Researcher: The surface this nanobody covers on PRTRC system protein C, from Betaproteobacteria, takes in a strand, a helix and the loops beside them.

The target sequence is MKTETLIREFRYNGAKLADPSPTFSLQQVRDFYGNTYPEIVNAEIEGPEVAGNRNVYTFRRAVGTKG

The starting nanobody is QVQLVETGGGLVQPGGSLRLSCTASGYTLDNYQDNWVRQAPGKGLEWLSGINSRNGTIYYVDSVKGRFTISRDNAKNTLYLQMNSLQPDDTAVYFCARIEVSPSGGSTSVYWGQGTQVTVSS

Computed backbone of the complex, before any changes:
């Protein structure tokens, strides 16, 4: 029996972000990108969504909104 | 592809200073962030500081503010970390990492150096 390991993929504002290290937690990945995308540090982490051999995580800005 | 090499680590007494260098070579893009990250013995990676290639914006994690200073020499394609007031808990392997943004802005790539050891011990 073979086990398949899914590759992490990260998305933010339509950009595909490289995984800096497989040892980073999802929060650490988000924070690592804080100099590239300053608002990402406040983003919520959505996912994973399975797409082929990938687990896709999306960082989405949390904004205070009224419904 | 870019290759990154760190130098400048070593043994220093508490309260001492070191300056780390990270020299980039090979093909590089013009839209990137350079970062310093460290790994203490038995611990995970800790991001410390970053600098943006285009506008020079600098960030620090709170634990190193006022003690560490990041800078770049663009003519030498070299990233620096000046570390002052070093304490034993700063002992770690220090890595530089570069995030490159594609020309379209639609993707990123991350490159790591091999690391340089910093040991703070009396």
């Amino acid at each position: 029996m073979k086990t398949e390991t899914l590759i992490r993929e990260f998305r933010y504002n339509g950009a595909k972000l490289a995984d800096p290290s497989p040892t980073f937690s999802l929060q650490q990945v988000r924070d690592f990108y804080g100099n590239t995308y300053p608002e990402i540090v406040n983003a919520e982490i959505e996912g994973p969504e399975v797409a082929g051999n990938r687990n896709v995580y999306t960082f989405r800005r949390a904004v205070g909104t009224k419904g | 592809q870019v290759q990154l090499v760190e130098t400048g680590g070593g043994l220093v007494q508490p309260g001492g200073s070191l300056r780390l260098s990270c020299t980039a070579s090979g093909y590089t893009l013009d839209n990137y962030q350079d970062n310093w990250v460290r790994q203490a013995p038995g611990k995970g990676l800790e991001w410390l500081s970053g600098i943006n290639s285009r506008n020079g914006t600098i960030y620090y994690v709170d634990s190193v503010k006022g003690r560490f200073t990041i800078s770049r020499d663009n003519a030498k394609n070299t990233l620096y970390l000046q570390m002052n007031s070093l304490q034993p808990d700063d002992t770690a392997v220090y890595f530089c990492a570069r995030i490159e943004v594609s020309p379209s802005g639609g993707s990123t790539s991350v490159y790591w150096g091999q690391g340089t050891q910093v040991t703070v011990s009396s």

Modeller: Numbering is sequential along each chain, with no antibody scheme. The target's strand includes Ala15 to Leu17, a loop carries Ala18, Pro20 and Phe24, and the helix presents Gln28 and Phe32 to Thr36. However plausible, the structures and binding effects here are computed rather than measured. Each trial is compared with the incumbent, the best design so far.

Researcher: What about Thr108→Ser with Ser109→His, in the binder's CDR3?

Modeller: Thr108 pairs backbones with target Lys16, hydrogen-bonds to Tyr33 and the Ala18 backbone, and rests against Leu17 and Tyr33. Ser109 only grazes target Ala18. The pair is predicted to be strongly deleterious, with no reliable pose. Losing threonine's methyl group may loosen the packing, though histidine could also contribute.

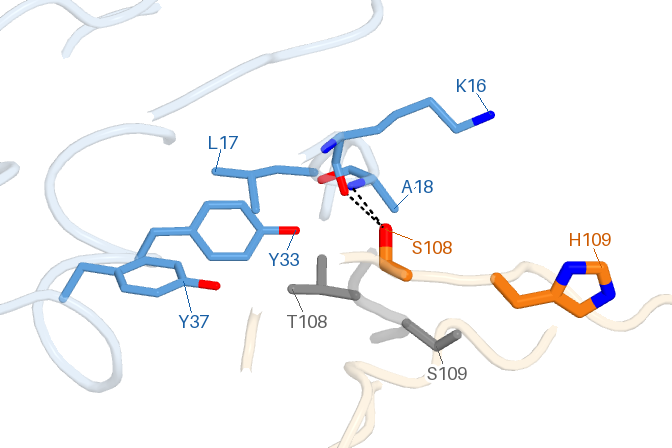
Thr108→Ser and Ser109→His near target Lys16, Ala18 and Tyr33, with old side chains gray, new ones orange and target residues blue. Only one of the repeated predictions is pictured each time, with dashes for its possible hydrogen bonds; the text goes by what most predictions agree on, which may be fewer bonds.

Researcher: And Ser107→Lys with Ser109→Phe?

Modeller: These serines lightly touch target Lys16 and Ala18, respectively. The prediction is deleterious, and the binder's placement is uncertain. Lysine beside lysine may repel, or the phenyl ring may crowd the strand.

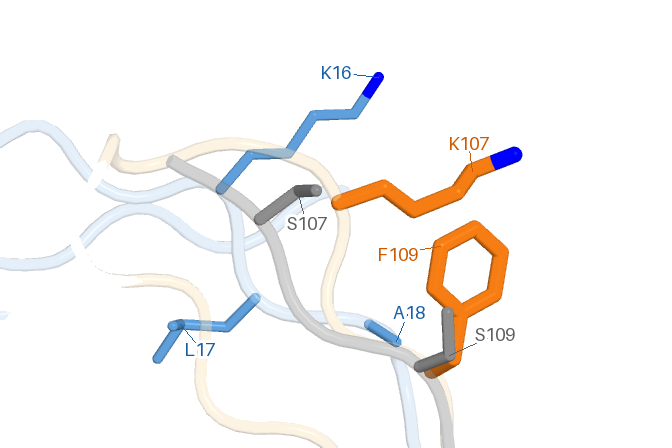
Ser107→Lys and Ser109→Phe, overlaid on the incumbent's pose near target Lys16, Leu17 and Ala18.

Researcher: How do Gln33→Tyr in CDR1 and Gly106→Lys in CDR3 fare?

Modeller: Gln33 lies against target Asn35 and Thr36, hydrogen-bonding to the latter, while Gly106 pairs backbones with target Lys16. This trial is predicted to be beneficial and becomes the incumbent. Tyrosine keeps the packing without the hydrogen bond, and lysine keeps the backbone pairing. Binder Asp34 and Ile51 gain backbone bonds to target Asn35, which may explain the gain, but neither swap can take sole credit.

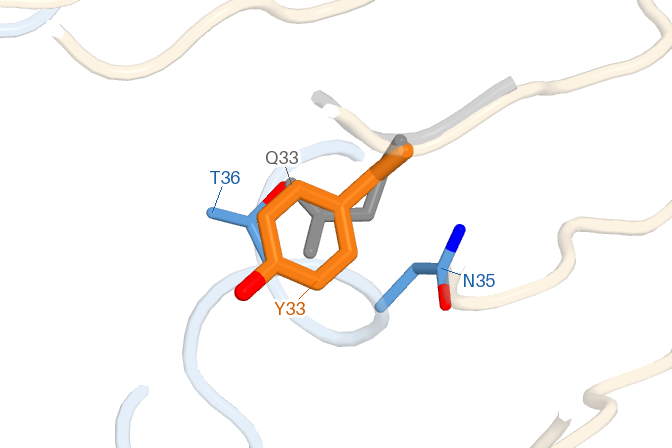
Gln33→Tyr beside target Asn35 and Thr36.

Researcher: What of Asn52→Ser, Ser109→Leu and Val110→Trp?

Modeller: Asn52, in CDR2, brushes target Asn35, and Ser109 brushes target Ala18. Val110 sits against target Pro20 and Phe32. Together the swaps are predicted to be strongly deleterious. No dependable pose emerges, perhaps because tryptophan overfills the space that valine occupies.

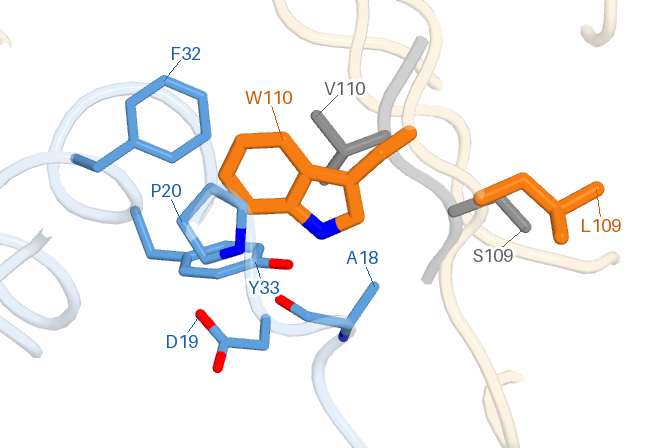
Val110→Trp and Ser109→Leu, overlaid on the incumbent's pose near target Ala18, Pro20 and Phe32.

Researcher: And Asp34→Ala with Ser109→Gly?

Modeller: Asp34 bonds through its backbone to target Asn35, and Ser109 skims target Ala18. A strongly deleterious effect is predicted, without a settled pose. The contacts offer little explanation, since alanine retains the backbone groups, though glycine might make CDR3 too flexible.

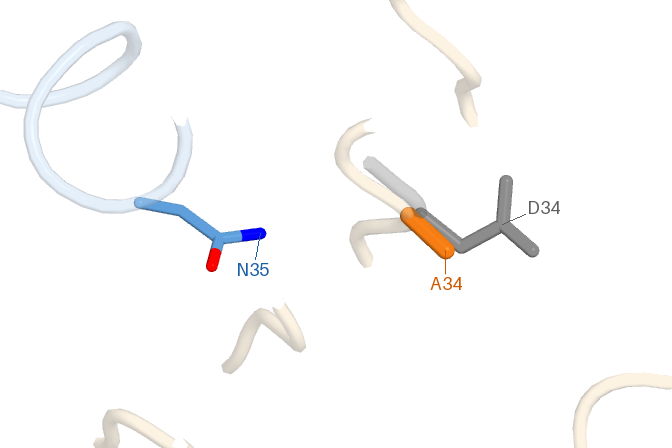
Asp34→Ala, overlaid on the incumbent's pose beside target Asn35.

Researcher: What happens with Gly50→Thr, Thr57→Ser and Val110→Tyr?

Modeller: Gly50 and Thr57, in CDR2, just reach target Asn35, while Val110 meets target Pro20 and Phe32. The combination is predicted to be strongly deleterious and cannot be placed reliably. An aromatic ring at position 110 is again a suspect, though it again comes with other swaps.

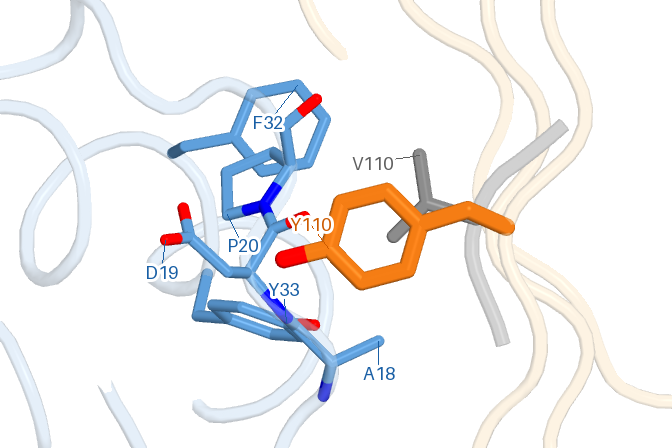
Val110→Tyr, overlaid on the incumbent's pose near target Pro20 and Phe32.

Researcher: What does Asn52→Tyr do alone?

Modeller: Asn52 has only a glancing contact with target Asn35. The swap is predicted to be deleterious. Tyrosine lies against that residue and bonds to its backbone, but binder Asp34 and Ile51 lose their bonds to it, and Thr108 loses packing with target Tyr37. The ring seems to gain its contacts at its neighbours' expense.

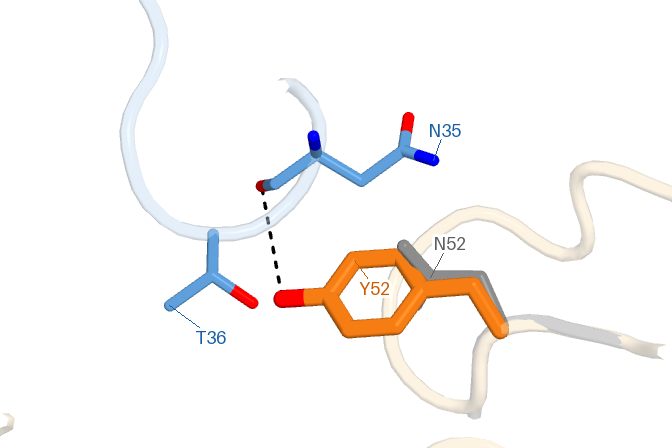
Asn52→Tyr near target Asn35 and Thr36, with the old binder overlaid on the new pose.

Researcher: And Gly50→Ser alone?

Modeller: Gly50 scarcely meets target Asn35. Here the prediction is deleterious. Serine packs and hydrogen-bonds there, and binder Tyr33 bonds to the target's Thr36 backbone. However, binder Asp34 and Ile51 lose their bonds to target Asn35, and Ala97 comes away from target Phe32. Those losses may outweigh the gains.

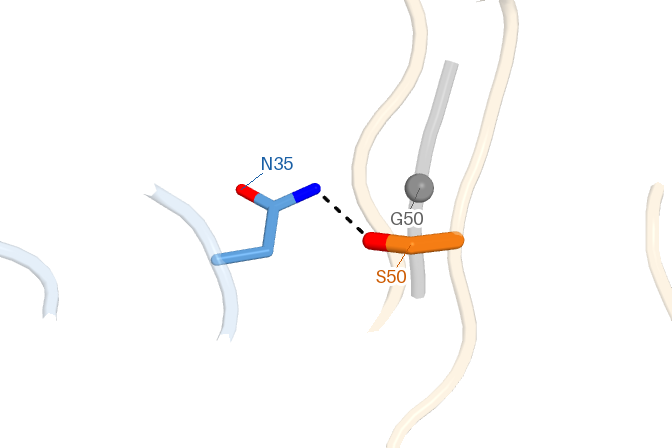
Gly50→Ser beside target Asn35.

Researcher: How about Ile99→Trp with Thr108→Val, both in CDR3?

Modeller: Ile99 nestles against target Phe32 and Tyr33. Thr108 bonds to target Lys16, Ala18 and Tyr33 and packs among Leu17, Tyr33 and Tyr37. This pair is predicted to be strongly deleterious, leaving no trustworthy pose. Valine has threonine's shape without its hydroxyl, and tryptophan may be too large for the helix face, so either could be responsible.

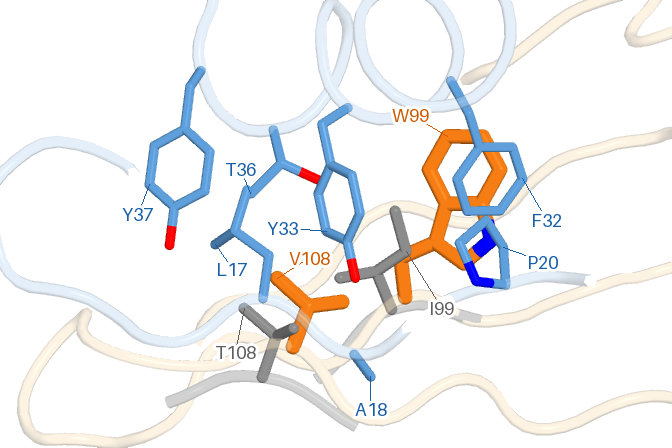
Thr108→Val and Ile99→Trp, overlaid on the incumbent's pose near target Leu17, Phe32 and Tyr33.

Researcher: What about Tyr59→Ser, Val101→Gln and Thr108→Leu?

Modeller: Tyr59 leans on target Asn35, Val101 grazes target Thr36 and Tyr37, and Thr108 bridges strand and helix. The set is predicted to be deleterious. Ser59 and Gln101 make only faint contact. Leu108 keeps the packing and pairs backbones with target Lys16 and Ala18, but loses the bond to target Tyr33. Binder Leu45 gains a backbone bond to target Gln28, while Asp34 and Ile51 lose theirs to target Asn35. Hydrophobic bulk may not compensate for the missing polar contacts.

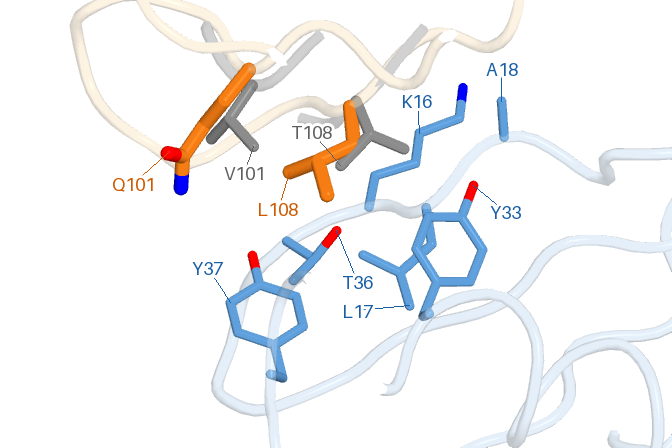
Thr108→Leu and Val101→Gln near target Lys16, Tyr33, Thr36 and Tyr37.

Researcher: And Gly50→Ile, Thr108→Ile and Ser109→Tyr?

Modeller: Gly50 and Ser109 lightly touch target Asn35 and Ala18, respectively, and Thr108 holds its bridging position. The predicted effect is strongly deleterious, with no clear binding geometry. Every swap adds bulk and position 108 loses its hydroxyl, so crowding and lost hydrogen bonding are both plausible.

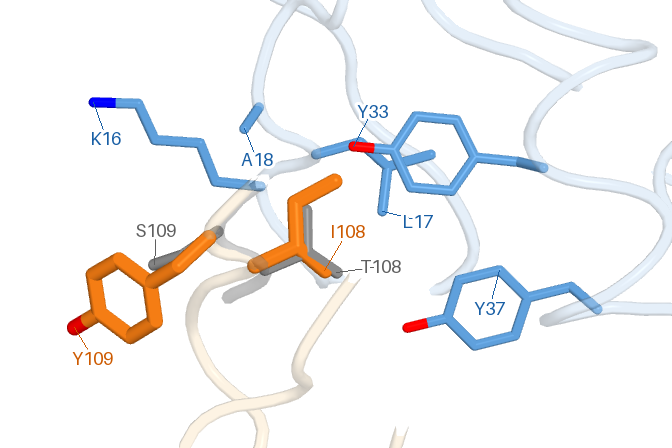
Thr108→Ile and Ser109→Tyr, overlaid on the incumbent's pose near target Lys16, Ala18 and Tyr33.

Researcher: What does Tyr59→Lys do in CDR2?

Modeller: Tyr59 rests on target Asn35. The swap is predicted to be beneficial and is carried forward. Lysine preserves that packing and adds a hydrogen bond to the target's Gly34 backbone. Its flexible chain and amino group probably suit an exposed carbonyl near the helix end. The backbone bonds to target Asn35 shift from binder Asp34 and Ile51 to Gly50, and Leu45 gains one to target Gln28.

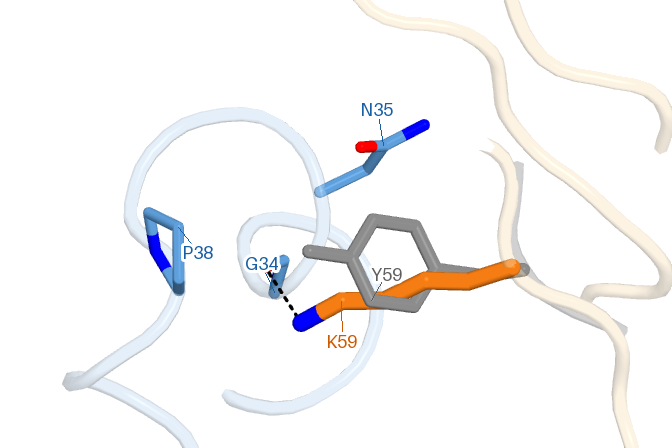
Tyr59→Lys near target Gly34, Asn35 and Pro38.

Researcher: With Lys59 in place, what does Asn52→Tyr do?

Modeller: Asn52 still only brushes target Asn35. This time the swap is predicted to be strongly deleterious. Tyrosine finds no stable contact and Gly50 loses its bond to target Asn35, although binder Trp112 gains packing with target Phe24. The ring appears to disturb CDR2 without securing a place of its own.

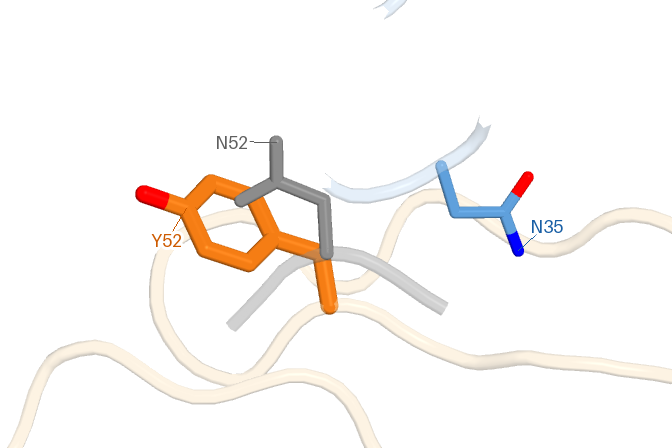
Asn52→Tyr beside target Asn35.

Researcher: What about binder Tyr33→Gln, Ile51→Thr and Gly105→Tyr?

Modeller: Binder Tyr33 lies against target Asn35 and Thr36, while Ile51 and Gly105 skim target Asn35 and Ala15, respectively. The trial is predicted to be beneficial, and all three swaps enter the incumbent. Glutamine keeps the packing and restores the hydrogen bond to target Thr36, while Thr51 and Tyr105 remain marginal contacts. Binder Trp112 picks up target Phe24, and Ala97 leaves target Phe32. The restored bond may help, but its share is unclear, since tyrosine at this position also belongs to an earlier favorable trial.

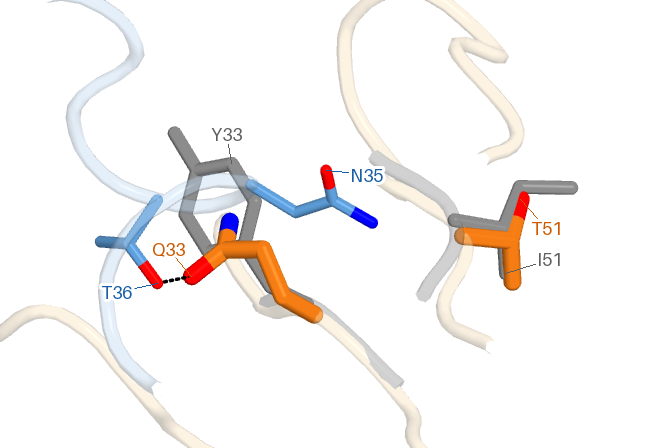
Tyr33→Gln and Ile51→Thr near target Asn35 and Thr36.

Researcher: And Gly50→Ser together with Asn52→Tyr?

Modeller: Gly50 now bonds through its backbone to target Asn35, and Asn52 bonds to that residue's backbone. The pair is predicted to be beneficial and is kept. Ser50 retains the backbone bond and adds one from its hydroxyl, while Tyr52 covers target Asn35 and Thr36. Binder Gln33 gains bonds to the backbones of target Phe32, Asn35 and Thr36. Some packing goes: Gln33 with target Thr36, and Thr108 with target Leu17 and Tyr37.

Each swap alone is predicted to be deleterious in earlier designs carrying binder Tyr33. They may need each other, or the slimmer glutamine may leave room for them, and these trials cannot separate the two explanations.

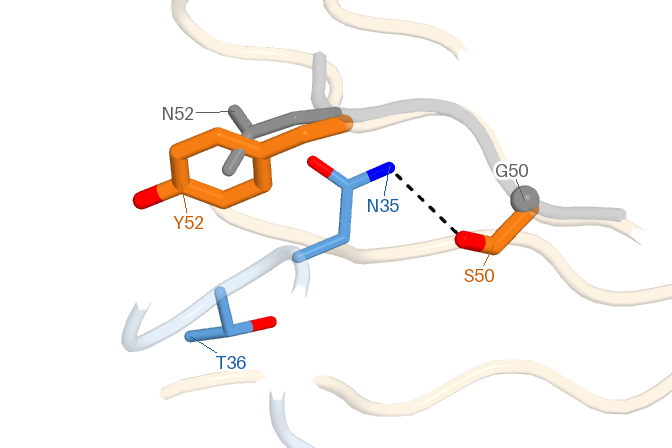
Asn52→Tyr and Gly50→Ser near target Asn35 and Thr36.

Researcher: How do Gln33→Tyr and Ile99→Tyr fare?

Modeller: Gln33 hydrogen-bonds around the end of the target helix, and Ile99 sits against target Phe32 and Tyr33. The prediction is strongly deleterious, with no credible pose. Tyrosine probably cannot reproduce the amide's bonding network, and a ring at position 99 may crowd the target's aromatic residues.

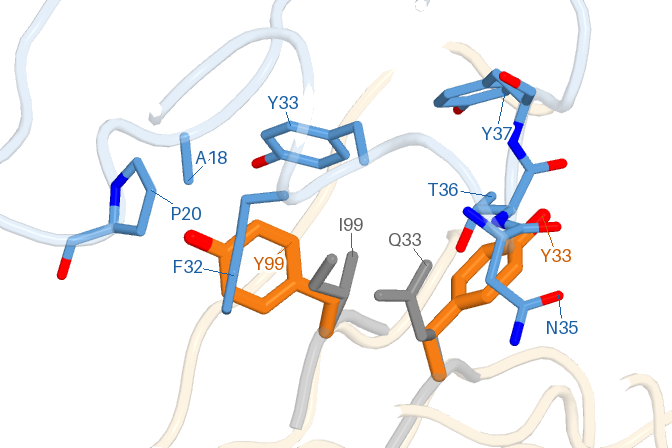
Gln33→Tyr and Ile99→Tyr, overlaid on the incumbent's pose near target Phe32, Tyr33, Asn35 and Thr36.

Researcher: What of the binder's own Asn35→Val, with Tyr52→Asn and Ile58→Met?

Modeller: Binder Asn35, in CDR1, contacts target Phe32. Tyr52 covers target Asn35 and Thr36, and Ile58 grazes target Asn35. These swaps are predicted to be deleterious. Val35 keeps its contact, Asn52 bonds to the target's Asn35 backbone, and Met58 has no lasting contact. Thr108 and Val110 regain some packing, but Gln33 loses its bonds to the target backbone. That suggests Tyr52 helps position Gln33 in this setting, although the swap is not isolated.

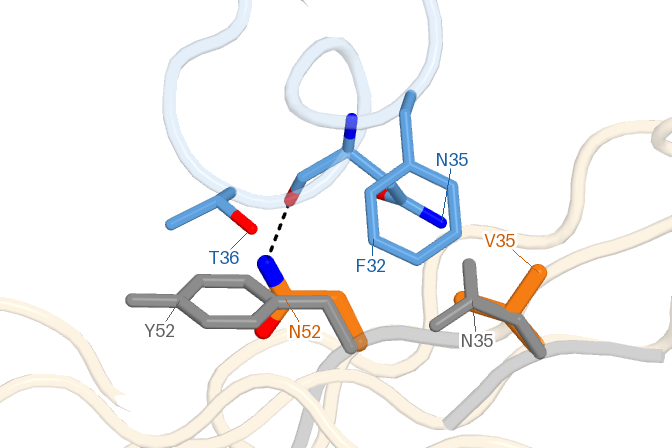
Tyr52→Asn and binder Asn35→Val near target Phe32, Asn35 and Thr36.

Researcher: What does Thr108→Ser do alone?

Modeller: Thr108 bonds to target Lys16, Ala18 and Tyr33, and presses against that tyrosine. The swap is predicted to be strongly deleterious. Serine keeps all those hydrogen bonds but loses the packing, and binder Trp112 loses its contact with target Phe24. Threonine's methyl group therefore seems important, perhaps filling space while its branching steadies the extended backbone.

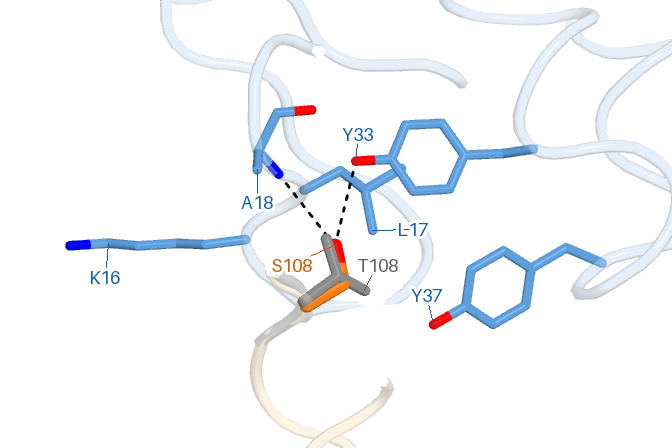
Thr108→Ser near target Lys16, Ala18 and Tyr33.

Researcher: Which design ranks best overall?

Modeller: The one carrying Gly50→Ser, Ile51→Thr, Asn52→Tyr, Tyr59→Lys, Gly105→Tyr and Gly106→Lys, with glutamine back at position 33. It is predicted to be far better than the start, and its interface is modelled with confidence.

Its sequence is QVQLVETGGGLVQPGGSLRLSCTASGYTLDNYQDNWVRQAPGKGLEWLSSTYSRNGTIKYVDSVKGRFTISRDNAKNTLYLQMNSLQPDDTAVYFCARIEVSPSYKSTSVYWGQGTQVTVSS

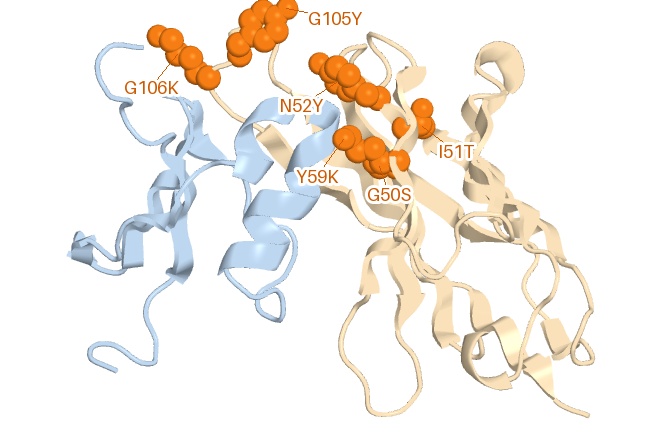
The whole final complex, with the target pale blue, the binder pale orange and side chains that differ from the start as orange spheres.

Researcher: What does this target want from a binder?

Modeller: Along the strand, the predictions favor backbone pairing from binder positions 106 and 108 to target Lys16, with threonine at 108 offering both a hydroxyl and a methyl to target Tyr33. They favor medium-sized aliphatic residues nearby: Ile99 against target Phe32 and Tyr33, and Val110 against target Ala18 and Pro20. The binder's framework Leu45, Trp47 and Trp112 cover the hydrophobic patch of target Pro20, Phe24 and Phe32.

Around target Asn35 and Thr36, they favor hydrogen bonding from binder Gln33 and Ser50, with Tyr52, Thr57 and Lys59 packed alongside. Ser50 and Tyr52 are favored only as a pair in a design carrying Gln33.

The predictions argue most directly against trimming Thr108 to serine. Other replacements there, aromatic rings at 99 or 110, and changes to Ser109 also fare poorly, though always alongside other swaps. They also disfavor several variants that gain a local contact while loosening others, so each swap is best judged across the whole interface.